Designing a minibinder against a Lentisphaerota transcriptional repressor

Target, a transcriptional repressor from a Lentisphaerota bacterium (possibly one domain of it): MAKEQSQRLLDEAEGYCRRHGLRLTPGRRRVLAMLAERAEAMKAYDLLDSLTRPGERVMPPVVYRALDFWVSHGFVHRIASLNAYVVCGHPLHNHGCQLLICSHCGQALEVCNLRLREAILETARASGFHFEKVALEIHGRCPRCQGRAV

Starting binder, 68 residues: MKITIEWLDNGNKYTEEEEFEGESVEDVGTEYIEELAEEFKEDDIEDVYIEFIFRNGDDSKEFELRLR

The site centers on the target's M59, P60, P61, V62 and Y64, a largely nonpolar patch bordered by R23, R57, R65 and D68. The binder covers it with W7, Y14 and F52 from its strands and Y32, L36 and F40 from its helix. Its D9 pairs with target R65, E18 and E35 with R57, and D44 with R23.

All structures and outcomes here are computed, and none has been checked by experiment. Each trial places mutations in the template, the best binder so far, and is judged against it.

Trial 1. For F20→W with E35→Y, predicted binding is unchanged. Both new rings rest against target R57 and M59, but the helix gives up the salt bridge from E35 to R57. Added packing may simply offset the lost charge pair. The template stays.

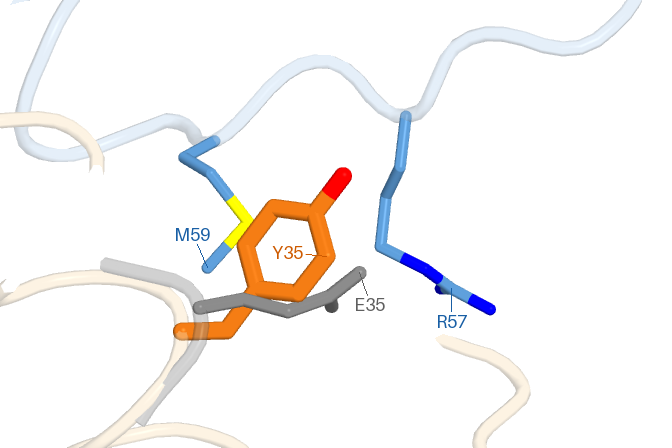
E35→Y beside target R57 and M59, with the old side chain gray, the new one orange and target residues blue. Throughout, dashed lines are the polar contacts of just the one model drawn; the discussion ignores those that don't recur across predictions.

Trial 2. Modelling places F20→W with D44→S level with the template. W20 again reaches target R57 and M59. In the loop after the helix, S44 still touches target R23 but loses the aspartate's salt bridge and backbone hydrogen bond. Binder F40 also leaves target P61, and D43 loses its bond to G27. Neither mutation is kept.

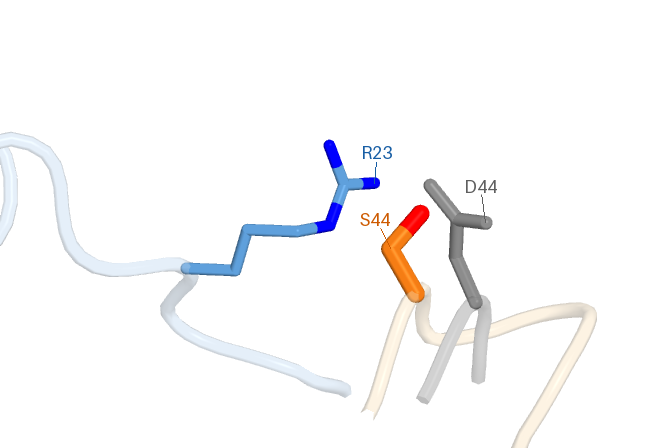
D44→S beside target R23.

Trial 3. The variant with E18→D and F52→Q is predicted to be a poorer binder. Aspartate, one carbon shorter, loses the salt bridge to target R57, while polar Q52 abandons the contact that phenylalanine made with target P61. Either loss could be responsible, and both mutations are dropped.

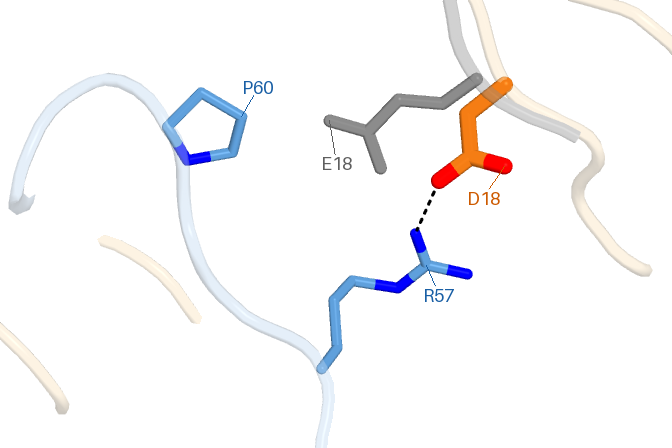
E18→D with target R57 and P60.

Trial 4. Expected affinity improves with F20→H and D43→W. At the end of the helix, D43 touched target T25 and hydrogen-bonded to the G27 backbone. W43 lies against G27, V31, V62, V63 and A66, and its backbone bonds to T25. Binder E39 also gains contacts with target V58 and M59. Since H20 makes no lasting contact, the likely cause is the indole filling a nonpolar pocket, though it is not tested alone. Both mutations enter the template.

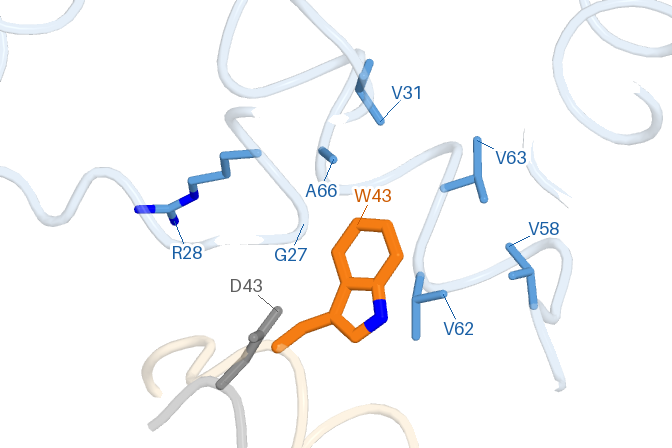
D43→W among target G27, V31, V62, V63 and A66.

Trial 5. N10→Q with D44→G is predicted to leave binding unchanged. Q10 reaches from its loop to hydrogen-bond with target R65, which N10 did not engage, while G44 gives up the salt bridge to target R23. Gain and loss may cancel, and the template stands.

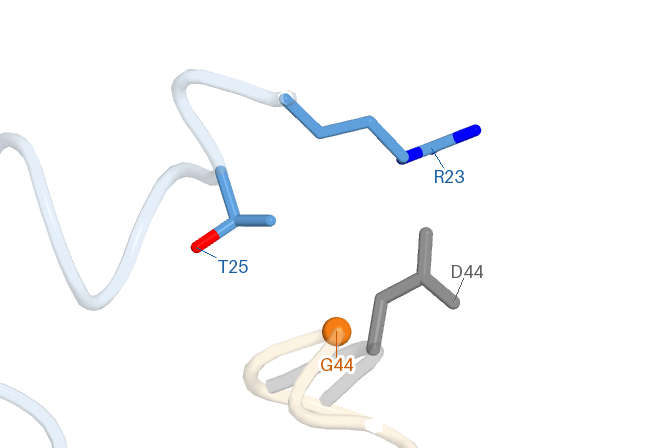
D44→G near target R23 and T25.

Trial 6. For L36→F with F40→L, predicted binding is far weaker, and no reliable complex emerges. In the template, these helix residues cover target M59, P61, V62 and R65. Exchanging their shapes may spoil the central fit, but there are no new contacts to confirm this. The pair is discarded.

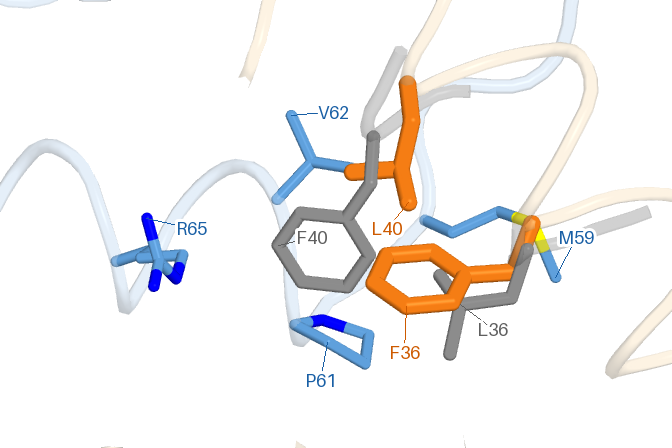
L36→F and F40→L with target M59, P61, V62 and R65.

Trial 7. The computation ranks L36→F with F40→D below the template. F36 retains target M59 and P61 and adds V62, but D40 loses all the steady contacts of the old ring. A short carboxylate is a poor cover for proline and valine, although the contacts do not explain why this pair suffers less than the previous one. The template is retained.

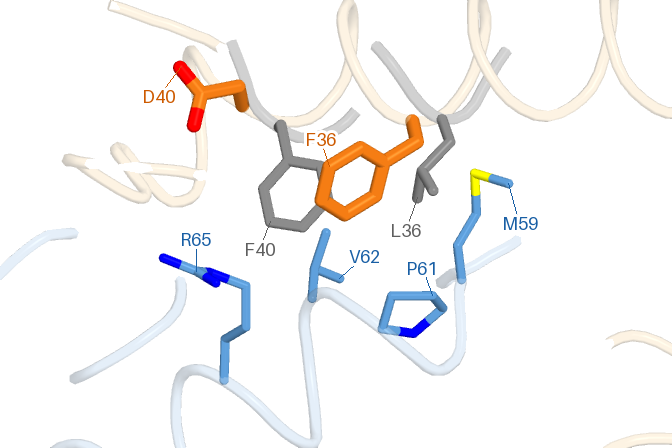
L36→F and F40→D with target M59, P61, V62 and R65.

Trial 8. The variant carrying D9→W and D44→Y is modelled as a much poorer binder, with no dependable placement on the target. Bulky rings replace the acids that paired with target R65 and R23. Losing the R23 bridge was tolerated with serine or glycine, so crowding at 44 or the change at 9 seems the likelier cause. Neither is kept.

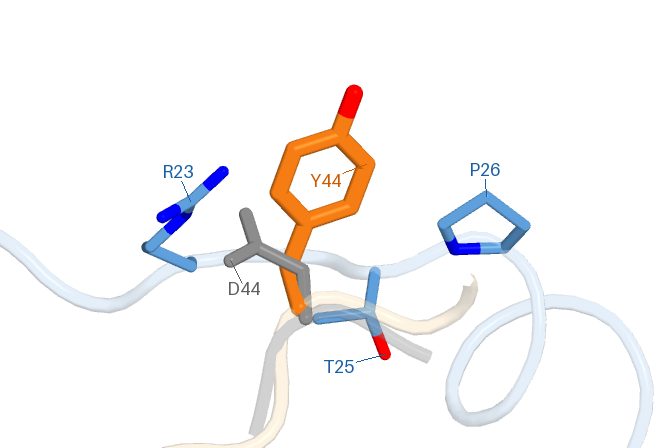
D44→Y near target R23, T25 and P26.

Trial 9. Predicted affinity falls with D9→E and Y14→F. E9 keeps the salt bridge to target R65, but its longer side chain brings negative charge close to target D68. F14 still lies against target Y64, yet lacks the hydroxyl that bonded to D68. Both mutations plausibly worsen the fit around that one acid, and both are dropped.

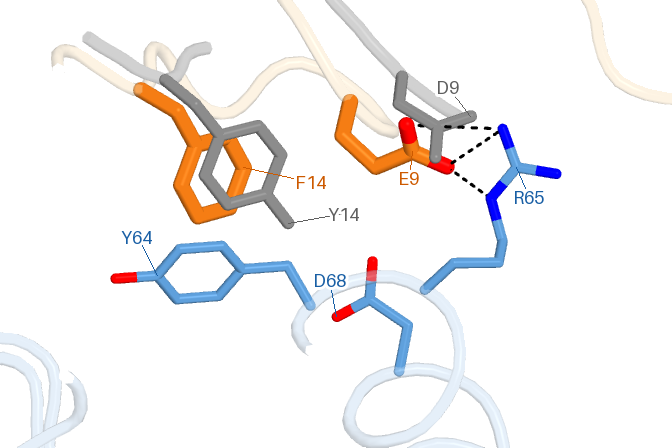
D9→E and Y14→F with target Y64, R65 and D68.

Trial 10. K13→T with E39→V is predicted to weaken binding. Strand position 13 has no lasting target contact either way. V39 keeps M59 and V62 of the target but loses V58 and the hydrogen bond to the M59 backbone, and binder W43 loses T25 and A66. A short, branched residue may suit this helix position poorly. The template stays.

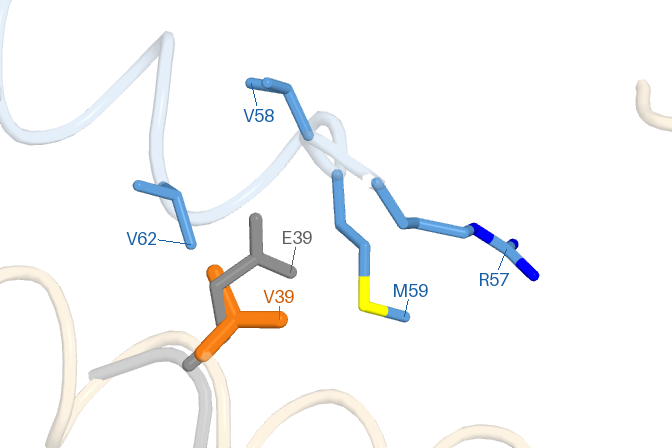
E39→V with target R57, V58, M59 and V62.

Trial 11. For E16→V with I45→E, the prediction is stronger binding. In the loop, I45 merely leaned on target R65, whereas E45 forms salt bridges with both R28 and R65. V16, on the second strand, only grazes target P60, which E16 lay against. An acid between two arginines is the more evident explanation, though the mutations are not separated. Both are carried forward.

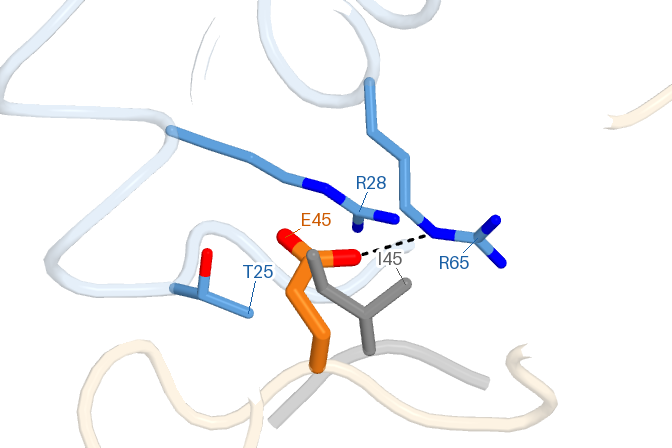
I45→E with target T25, R28 and R65.

Trial 12. Modelling puts Y32→P with E35→F far below the template and finds no trustworthy binding position. Y32 covered target M59 and P61, and E35 paired with R57. An aromatic residue at 35 was tolerated in trial 1, so suspicion falls on proline, which lacks the backbone NH that helical hydrogen bonding needs. The pair is discarded.

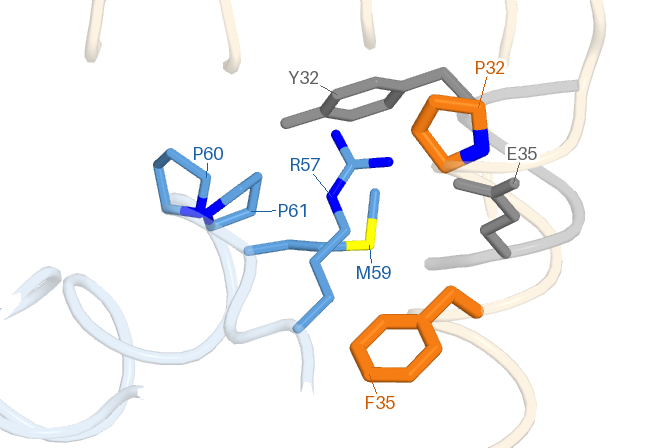
Y32→P and E35→F laid onto the earlier design's pose, near target R57, M59, P60 and P61.

Trial 13. The variant with N12→Q and E39→K is expected to bind about as well as the template. Q12 loses the hydrogen bond from N12 to target D68. K39 leaves target V58 and M59 but keeps V62 and bonds to the R57 backbone. Taken with trial 10, this suggests that length and a bond to the target backbone matter more at 39 than charge. The template is unchanged.

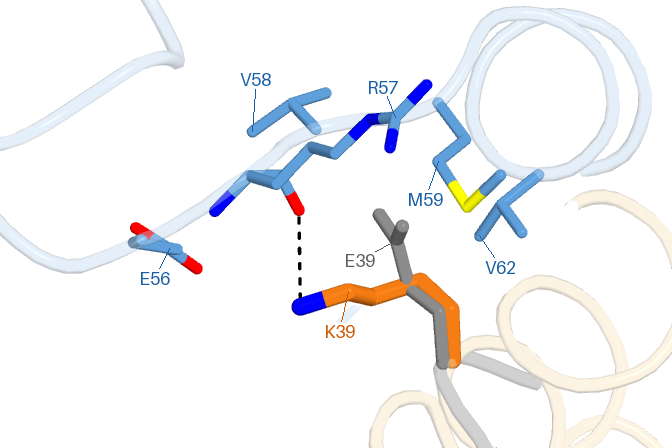
E39→K with target R57, V58, M59 and V62.

Trial 14. Predicted affinity improves with N10→Q and D44→G. Q10 only brushes target R65, and G44 loses the salt bridge to R23 while keeping a backbone bond to it. Neighboring W43 gains backbone hydrogen bonds with target T25 and G27, plus contact with V63. Glycine's flexibility may let the tryptophan settle. The same pair was neutral in trial 5, before V16 and E45 arrived, so its value apparently depends on context. Both mutations join the template.

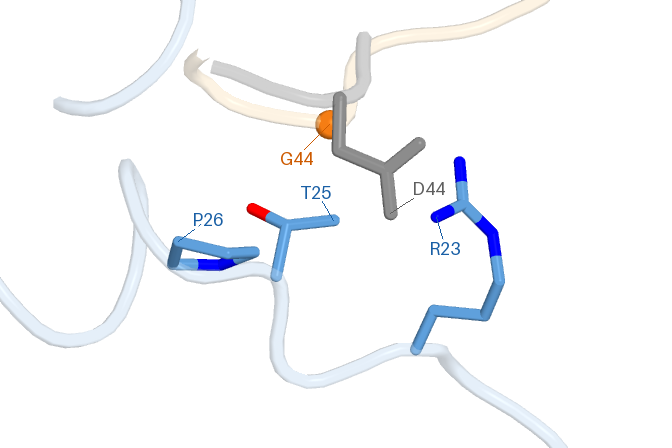
D44→G near target R23, T25 and P26.

Trial 15. W43→D with E45→G is predicted to weaken binding. D43 hydrogen-bonds to target T25 and G27 but vacates the pocket lined by R30, V31, V58, V62 and V63. G45 loses the salt bridges to target R28 and R65. The result fits the readings of trials 4 and 11 without apportioning the loss. The template stays.

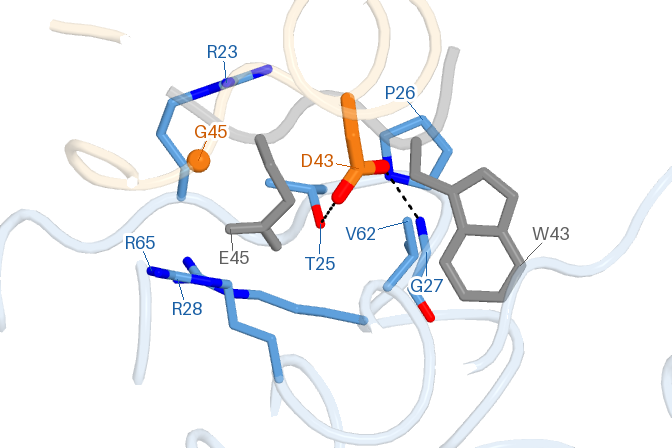
W43→D and E45→G with target T25, G27, R28, V62 and R65.

Trial 16. For E35→Q with F40→L, computed binding is about the same. Q35 keeps target M59 but loses the R57 salt bridge, which again looks dispensable. L40 touches only target V62, giving up P61 and R65. This tolerance points toward L36→F in trials 6 and 7, although the template has since changed. Neither mutation is adopted.

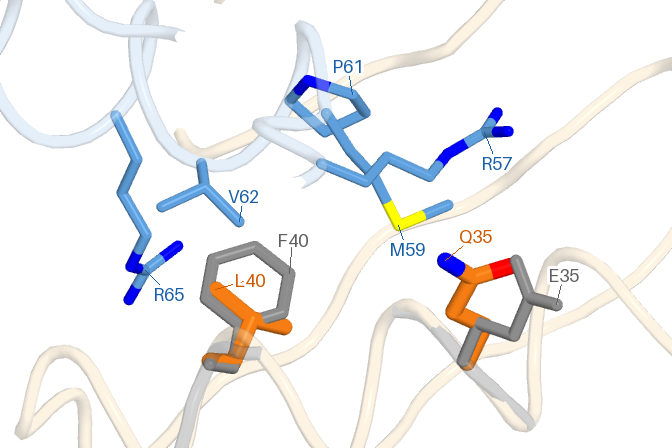
F40→L and E35→Q with target R57, M59, P61, V62 and R65.

Trial 17. The prediction places Y32→L with W43→M far below the template. L32 holds target M59 but loses P61. M43 retains target G27 and V62 but loses T25, R30, V31, V58 and V63. Both replacements are hydrophobic, so the size and shape of the rings probably matter. Both are rejected.

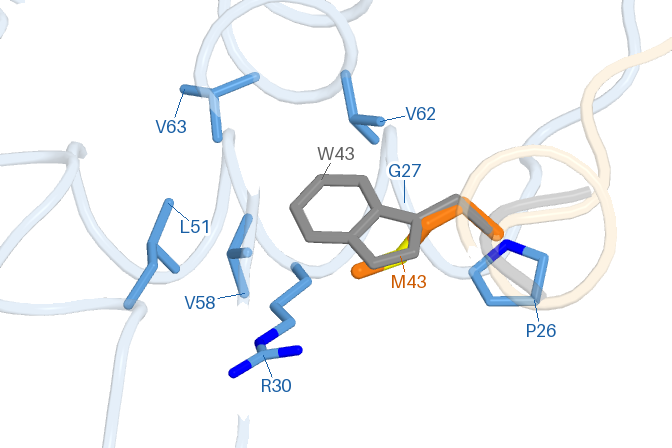
W43→M with target G27, R30, V58, V62 and V63.

The best design is the template from trial 14, carrying N10→Q, E16→V, F20→H, D43→W, D44→G and I45→E. Its interface is confidently modelled, and it is predicted to bind far better than the starting binder.

Final binder: MKITIEWLDQGNKYTVEEEHEGESVEDVGTEYIEELAEEFKEWGEEDVYIEFIFRNGDDSKEFELRLR

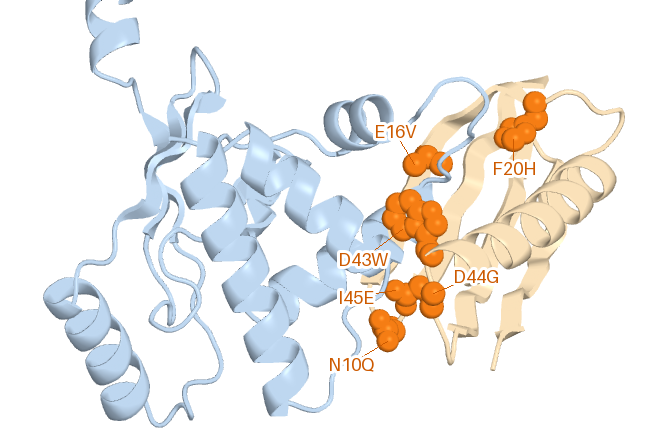
The final complex, with the target pale blue, the binder pale orange and side chains that differ from the start as orange spheres.

For this target, the predictions favor a nonpolar center with well-placed acids around it. Binder W7, Y32, L36, F40 and F52 surround target P61, and tryptophan at 43 fills the pocket by target G27, V31, V62 and V63. A flexible glycine at 44 suits that arrangement once glutamate at 45 pairs with target R28 and R65. The models also favor keeping binder D9 against target R65, E18 against R57, the Y14 hydroxyl toward D68, and a long polar residue at 39. Positions 20 and 35 appear permissive, and 40 can accept leucine.

Because the mutations come in pairs, the cautions are inferences. The predictions argue against proline at 32, a larger residue at 36, an acid at 40, smaller side chains at 43, bulky rings at 9 and 44 together, and extra negative charge near target D68.